The target is large ribosomal subunit protein uL24c from Pyropia yezoensis.

Target sequence: MKGPSKTTKNNTKIKLKKGDLVQVISGSDKTKTGEIIAIIYKTNKVIVKGINLKVKHKKPQQEGETGEIIKFEAPIHTSNVMLFSEQNNIASRSSVIINDKGQKIRKLKKTGELIK

Starting nanobody, numbered sequentially like the target: QVQLVESGGGLVQAGGSLRLSCAVSGRTSSILSAGWFRQAPGKEREFVATIFWVDGDALYADSVKGRFTISRDTAKNMVFLQMNSLKIEDTALYYCAVSDGYSSDYYSRPAFYDYWGQGTQVTVSS

The two are predicted to dock like this:
């Protein structure tokens, strides 16, 4: 069976922004929270502080030197995170609304909180 | 499977300017960070600047802040370093490097970068 309409153009505009607090909703980091530090629009991925940590290490180059271990955040798909409300301690999807000045703002569906 | 070629180095008088270029080729789709490092004879390789590929956010070593500007052209897979107000102590072999990651903590560590160029010499004279 072919997947339903992978070409439905469900490439909805990414509603997440750099600086947003999100909670991981699936995978090995499920329930952890972190700030979005980068967004990769081409692949619908985000980089979240402290999440999806990968390791690089470098062997010592001279006798007596210690090796080096580098930890960094690798991208994760936006489907694996949701905006997180610290005030209400809950993850929520959002919708876009227009304020009195005609500006688009985001509203958390579960809490009604407005975020920019 | 990524190759980097630096160019734009040369001899310049103190107070002058140079612009370095780095052409990145091969499997470039995974690149998330690009940076410049430098090494003077007898010294360890020193961080100069890094840029996040997606949004162009940049970080600099304190010794070059306000004088150097890193930039990139994602369409041409190019990284640049504009060096102004050059000092004798900026004399070094300058390397371009790229990484498949981003890190606010480790961006200045050479070990973070997966592929390196051969370097271009910058020599600043009095």
């Amino acid at each position: 069976m072919k997947g339903p309409s992978k070409t439905t153009k469900n490439n909805t505009k990414i509603k997440l922004k750099k600086g947003d607090l999100v909670q991981v909703i699936s995978g090995s980091d499920k329930t952890k929270t972190g700030e979005i530090i980068a967004i990769i629009y081409k692949t619908n991925k985000v980089i979240v502080k402290g999440i999806n940590l990968k390791v690089k290490h470098k062997k010592p180059q001279q006798e007596g030197e210690t090796g080096e271990i580098i930890k960094f955040e690798a991208p994760i798909h936006t489907s694996n995170v949701m905006l997180f409300s610290e005030q209400n301690n809950i993850a929520s999807r959002s919708s876009v609304i227009i304020n009195d000045k005609g500006q688009k703002i985001r509203k958390l569906k579960k809490t009604g909180e407005l975020i920019k | 499977q990524v190759q980097l070629v630096e160019s734009g180095g040369g001899l310049v008088q103190a107070g002058g300017s140079l612009r370095l270029s780095c052409a990145v080729s091969g499997r470039t789709s995974s690149i998330l960070s690009a940076g410049w490092f430098r090494q003077a004879p007898g010294k360890e390789r020193e961080f100069v600047a890094t840029i996040f590929w997606v949004d162009g956010d940049a970080l600099y070593a304190d010794s070059v802040k306000g004088r150097f500007t890193i930039s990139r052209d994602t369409a041409k897979n190019m990284v640049f370093l504009q060096m102004n107000s050059l000092k004798i102590e900026d004399t070094a072999l300058y390397y371009c490097a790229v990484s498949d990651g981003y890190s606010s903590d480790y961006y200045s560590r050479p070990a973070f970068y997966d592929y390196w160029g051969q370097g271009t010499q910058v020599t600043v004279s009095s």

Every structure and every verdict on binding here is computed, not measured.

## Step 1: R109V and F112V

In the binder's CDR3, Arg109 forms a salt bridge with target Glu68 and rests on Ile70. Binder Phe112 lies against target Ile70 and Phe72, with a backbone hydrogen bond to Lys56.

According to the prediction, the double valine variant binds far worse than the running best, the starting design. No reliable pose emerges. Valine offers neither charge nor much reach, though either substitution could be responsible.

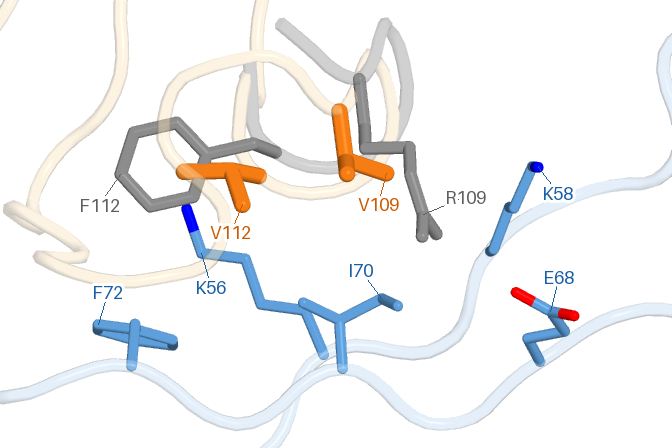
R109V and F112V near target Glu68, Ile70 and Phe72, with old side chains gray, new ones orange and target residues blue. Dashes in these pictures mark polar contacts in a single prediction; a bond that most other predictions lack is treated as absent in the text.

## Step 2: Y102M

Binder Tyr102, also in CDR3, packs against target Ile37. Once Y102M is made, the predicted interaction is badly undermined, and the model cannot place the binder with confidence. Methionine is hydrophobic but flexible, so a flat, rigid ring may matter here.

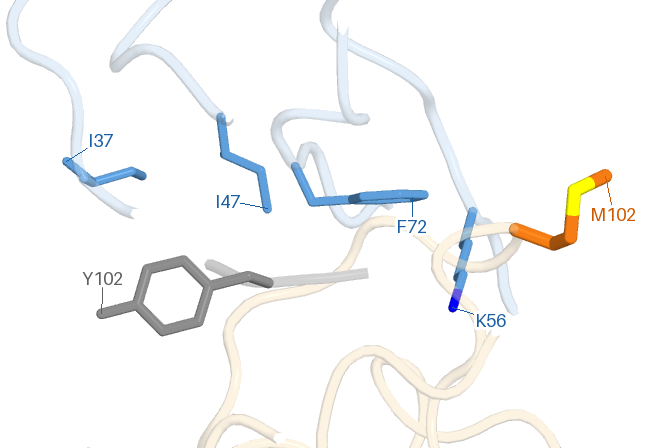
Y102M overlaid on the earlier pose, by target Ile37 and Ile47.

## Step 3: Y102E

Glutamate now replaces the same ring beside target Ile37. Predicted affinity drops sharply, again without a dependable pose. A carboxylate is probably a poor neighbour for this nonpolar side chain.

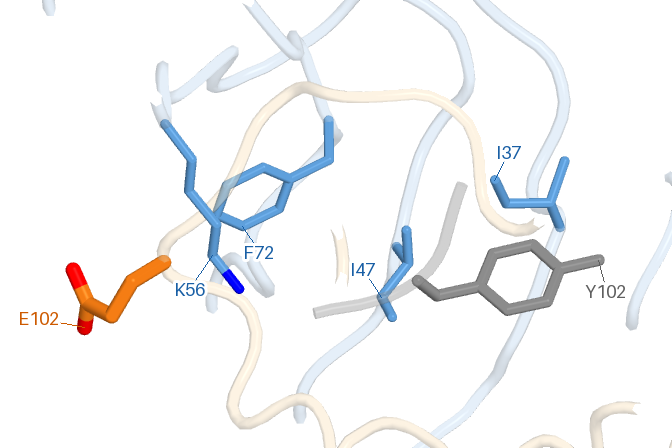
Y102E overlaid on the earlier pose, by target Ile37 and Ile47.

## Step 4: D55E and F112D

D55E lengthens a CDR2 residue that pairs with target Lys18, while F112D puts an acid where the ring meets target Ile70 and Phe72.

In this variant, the modelled bond is much weaker than in the running best, and its geometry is uncertain. Charge against a hydrophobic patch is a plausible cause, but D55E is not tested separately.

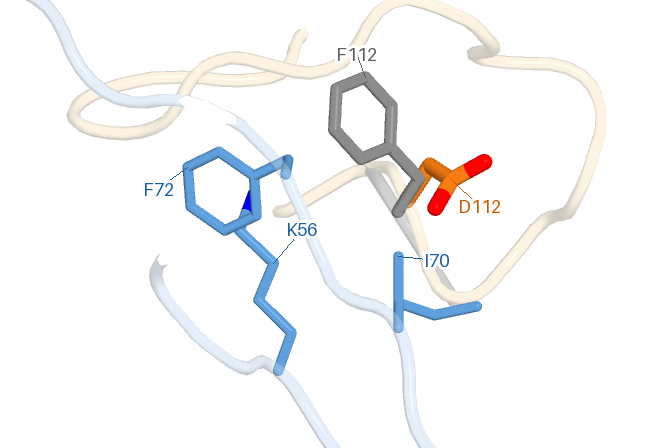
F112D overlaid on the earlier pose, near target Lys56, Ile70 and Phe72.

## Step 5: V54W and R109Y

Binder Val54 in CDR2 touches target Ile40, and binder Arg109 engages target Glu68 and Ile70. With V54W and R109Y, the prediction is for binding about equal to the running best, which stays in place.

Trp54 reaches target Ile40 and Lys42. Tyr109 lies against Glu68 and Ile70 without a salt bridge, and binder Ala111 loses Ile70. Gains and losses may cancel, but that salt bridge seems dispensable here.

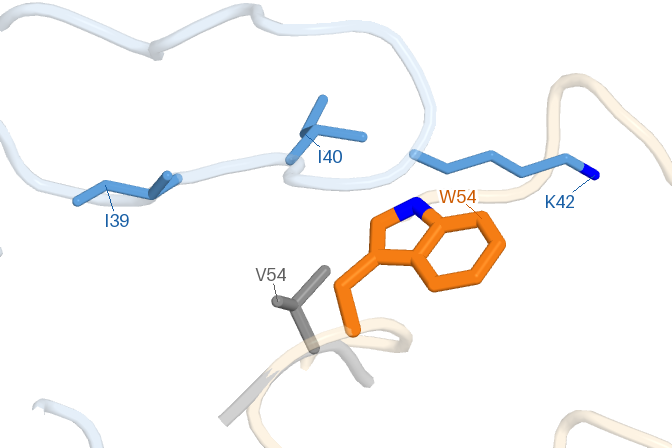
V54W beside target Ile39, Ile40 and Lys42.

## Step 6: D105E and F112A

D105E extends the CDR3 acid paired with target Lys49, and F112A strips the ring from target Ile70 and Phe72. Once both are made, the computed interaction is severely weakened, with no trustworthy pose. Lost packing, a misplaced charge or both could explain it.

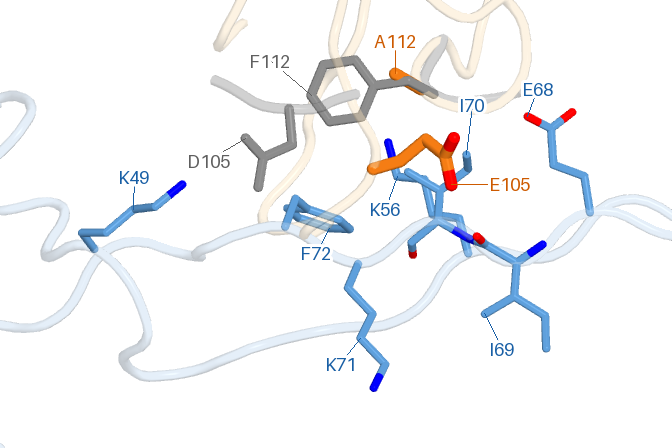
F112A and D105E overlaid on the earlier pose, near target Lys49, Ile70 and Phe72.

## Step 7: S99R and D105G

In CDR3, Ser99 hydrogen-bonds to target Lys56 and Asp105 pairs with target Lys49. Expected affinity after S99R and D105G is greatly reduced, and no convincing complex forms. Placing arginine by one lysine and removing the acid from another both look electrostatically costly.

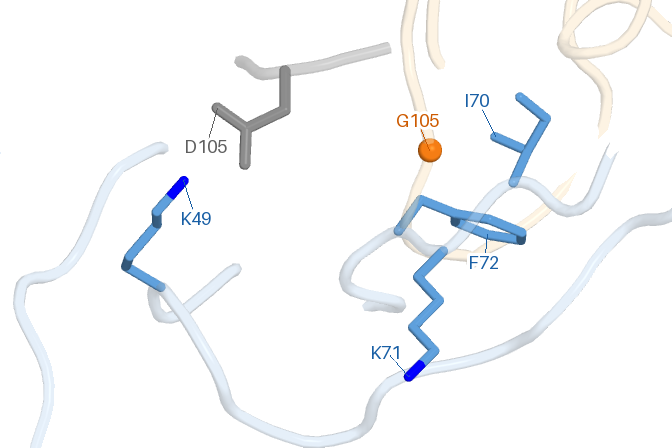
D105G overlaid on the earlier pose, near target Lys49.

## Step 8: V54T and D105N

These substitutions roughly preserve shape. V54T adds a hydroxyl beside target Ile40, and D105N neutralizes the partner of target Lys49.

The modelled bond is far weaker than in the running best, with the pose unresolved. Every Asp105 variant has fared badly, suggesting that this short acid matters, although each carries a second substitution.

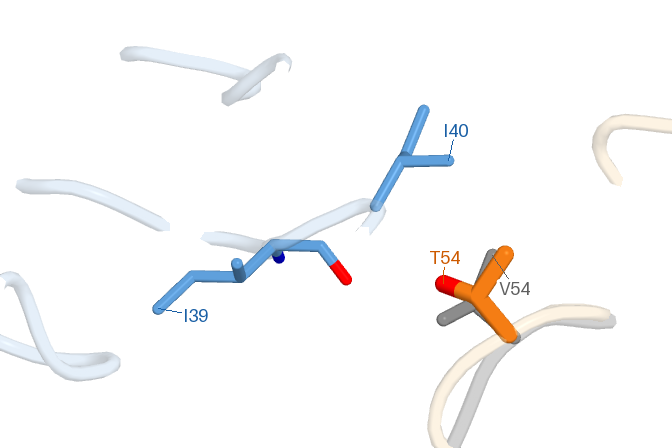
V54T overlaid on the earlier pose, beside target Ile39 and Ile40.

## Step 9: S103D and Y106Q

In CDR3, Ser103 sits against target Phe72, and Tyr106 covers target Ile70 and Lys71. According to the prediction, the S103D and Y106Q variant binds worse than the running best. Its placement is unreliable, but an added charge and a lost ring may both suit this largely nonpolar strand surface poorly.

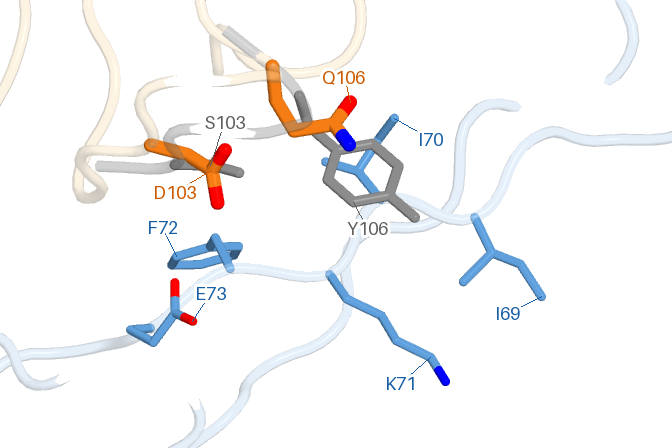
S103D and Y106Q along target Ile70, Lys71, Phe72 and Glu73.

## Step 10: F52M

Binder Phe52 in CDR2 packs against target Ala38 and Ile47. Once F52M is made, the predicted interaction is essentially preserved, and the running best stands.

Met52 only grazes those residues, while binder Ser103 gains a hydrogen bond to the backbone of target Lys71. The ring at position 52 appears unnecessary.

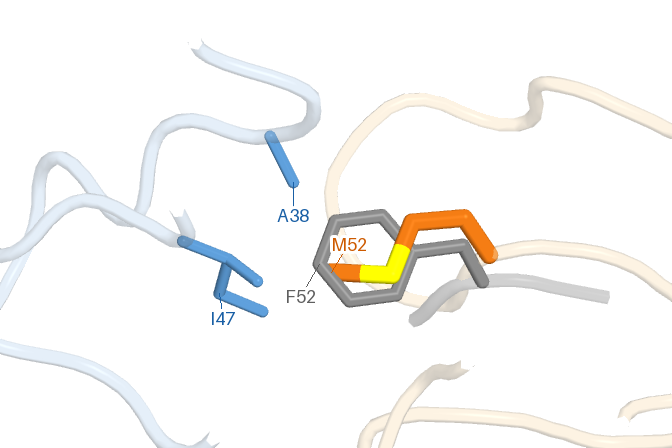
F52M beside target Ala38 and Ile47.

## Step 11: F52L and S104L

F52L replaces the same ring over target Ala38 and Ile47, and S104L removes a CDR3 hydrogen bond to target Lys49. Predicted affinity improves, and this variant becomes the running best.

Leu52 just brushes target Lys18 and Ala38, while Leu104 settles against target Ile37. The new hydrophobic contact may outweigh both the lost hydrogen bond and a close approach of binder Asp105 to the like-charged target Glu73. Neither substitution is tested alone.

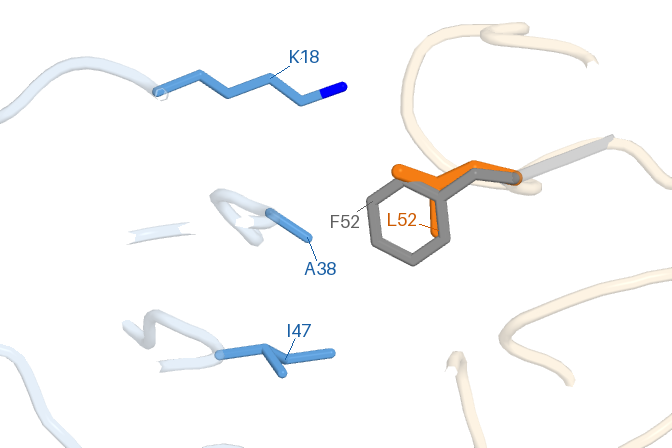
F52L near target Lys18, Ala38 and Ile47.

## Step 12: G101A

Binder Gly101 in CDR3 makes only glancing contact with target Lys56 and Phe72. In the G101A variant, the computed bond is stronger than in the running best, so alanine is carried forward.

Ala101 packs against target Phe72, as does binder Ser103, although binder Phe112 loses that contact and binder Leu32 leaves target Pro75. The methyl group probably fills a gap and may also steady the loop.

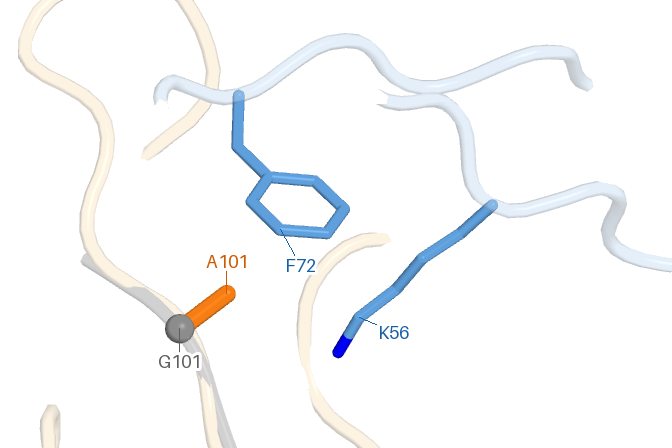
G101A beside target Lys56 and Phe72.

## Step 13: L32K and L52R

Leu32 in CDR1 lightly touches target Ile40 and Ile47, and binder Leu52 now rests on target Ala38. According to the prediction, the L32K and L52R variant binds far worse, with no credible pose. Positive charges likely fit badly on a nonpolar patch near target Lys18.

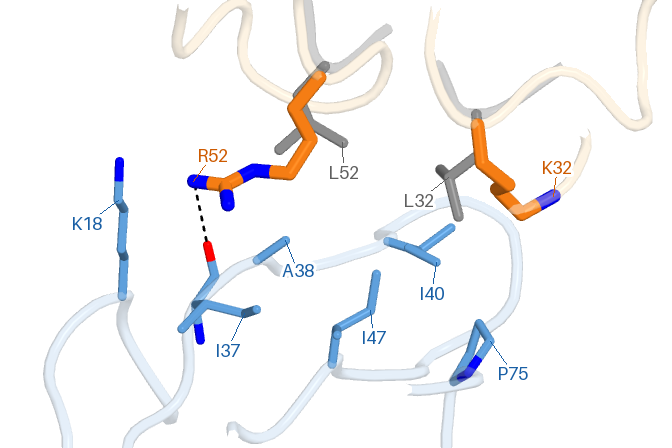
L52R and L32K near target Lys18, Ala38, Ile40 and Ile47.

## Step 14: Y102F and S103G

Y102F removes the hydroxyl from the ring on target Ile37, and S103G removes the side chain on target Phe72. Once both are made, the modelled interaction is heavily undermined.

Phe102 still packs against Ile37, but Gly103 merely skims target Glu73. Lost Phe72 packing or a looser loop may contribute, though the contacts hardly explain so large a drop.

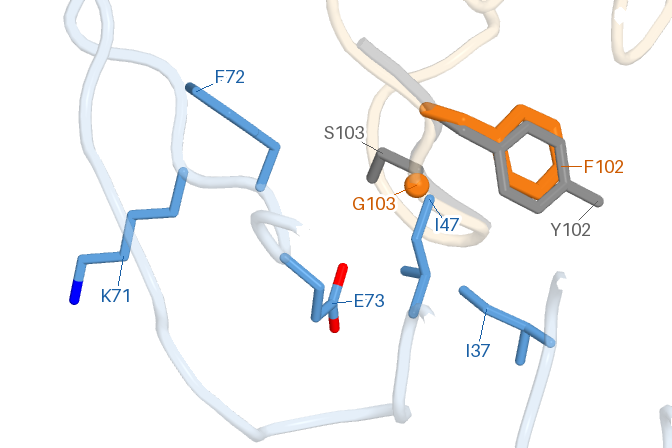
Y102F and S103G near target Ile37, Phe72 and Glu73.

## Step 15: F112G

Binder Phe112 still packs on target Ile70 and makes its backbone hydrogen bond to Lys56. Expected affinity after F112G is reduced.

Gly112 scarcely reaches Ile70 and loses the hydrogen bond. Binder Ser99 lets go of target Lys56, and binder Ala111 stops packing on target Lys58 and Ile70. New contacts, from binder Leu32 to target Ile40 and from binder Tyr113 to target Lys58, do not compensate. Phenylalanine seems to hold this stretch of CDR3 in position.

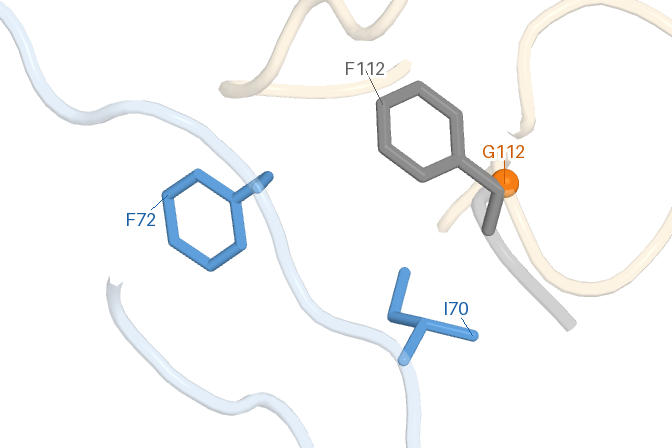
F112G beside target Ile70 and Phe72.

## Step 16: Y102W and S103R

Y102W enlarges the ring on target Ile37, and S103R puts a long, charged side chain by target Phe72. The predicted bond is far weaker than in the running best, and no pose is well supported. Crowding from either substitution is possible.

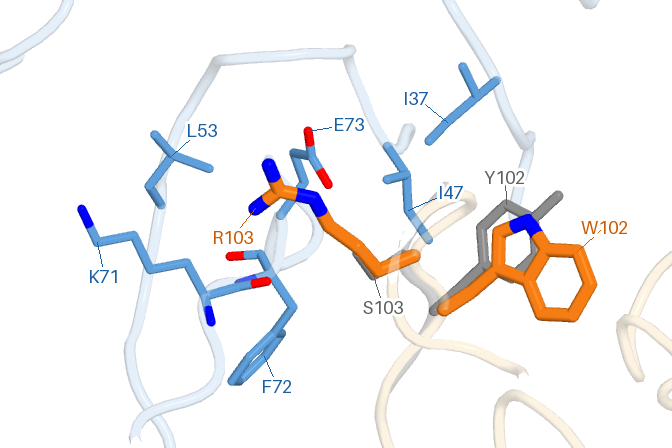
S103R and Y102W near target Ile37, Ile47 and Phe72.

## Step 17: A101P and Y102W

A101P changes the residue on target Phe72, and Y102W again replaces the tyrosine on target Ile37. According to the prediction, this variant binds better, and it becomes the running best.

Pro101 keeps the Phe72 contact, while Trp102 lightly touches target Ile37, Ile47, Phe72 and Glu73. Binder Leu32 gains target Ile40, and binder Asp100 loses its salt bridge to target Lys56. Proline may fix the loop in a favorable shape, though its share cannot be separated. Tryptophan can evidently fit, which casts suspicion on S103R in step 16.

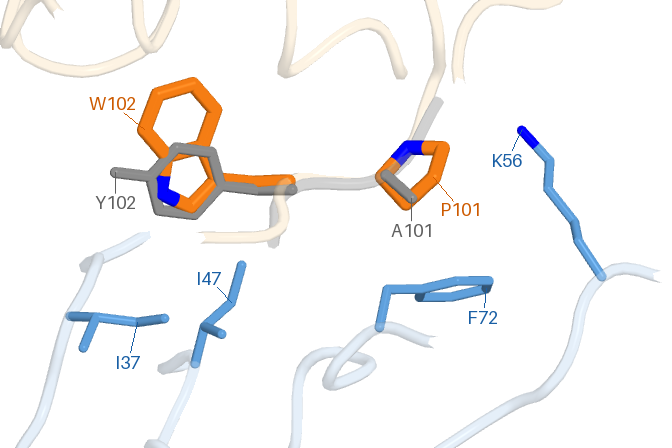
Y102W and A101P near target Ile37, Ile47 and Phe72.

## Step 18: L32M and F112W

Binder Leu32 rests on target Ile40, and binder Phe112 engages target Ile70 and Lys56. Once L32M and F112W are made, the computed interaction deteriorates sharply, leaving the pose undefined. Tryptophan may be too bulky here, but methionine could share the blame.

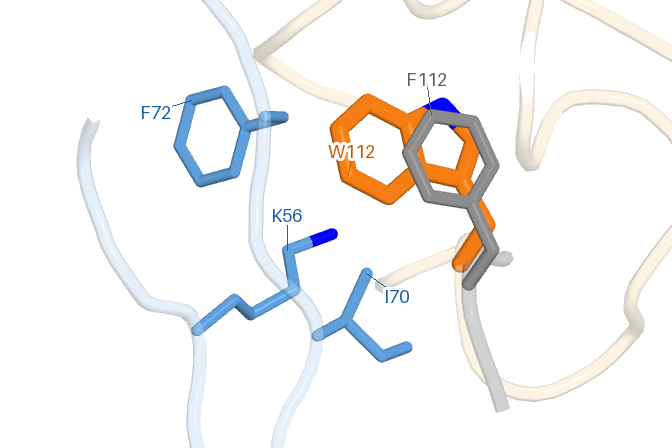
F112W near target Lys56, Ile70 and Phe72.

## What this target wants

The overall best design comes from step 17 and carries F52L, G101P, Y102W and S104L. It has a confidently modelled interface and is predicted to bind far better than the start.

Final sequence: QVQLVESGGGLVQAGGSLRLSCAVSGRTSSILSAGWFRQAPGKEREFVATILWVDGDALYADSVKGRFTISRDTAKNMVFLQMNSLKIEDTALYYCAVSDPWSLDYYSRPAFYDYWGQGTQVTVSS

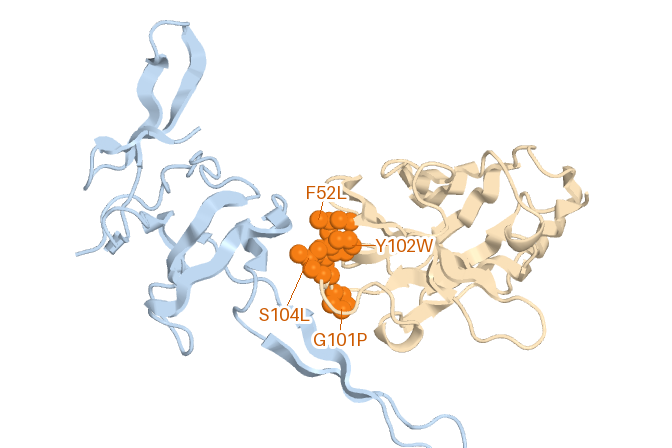
The final complex, with the target pale blue, the binder pale orange and side chains that differ from the start as orange spheres.

The predictions favor hydrophobic packing on the target's strands, mostly from CDR3. Binder Pro101 and a small Ser103 meet target Phe72, Leu104 meets Ile37, and Tyr106, Ala111 and Phe112 cover Ile70. Binder Leu32 and Leu52 supply nonpolar contacts to target Ile40 and Ala38. Position 102 does best with tyrosine or tryptophan, depending on its neighbours, and no tested replacement matches phenylalanine at 112.

Around this core, the favored designs answer target lysines with binder acids: Asp55 and Asp57 for Lys18, Asp105 for Lys49, and Asp114 for Lys56 and Lys58. Binder Ser99 also hydrogen-bonds to Lys56, while position 109 appears to accept arginine or tyrosine against target Glu68 and Ile70.

The predictions argue against charges on the nonpolar patches, new positive residues beside target lysines, losing the ring at 102, and changing Ser103, Asp105 or Phe112. Much of that evidence comes from paired substitutions, so it is firmest at 102 and 112, which were also changed alone.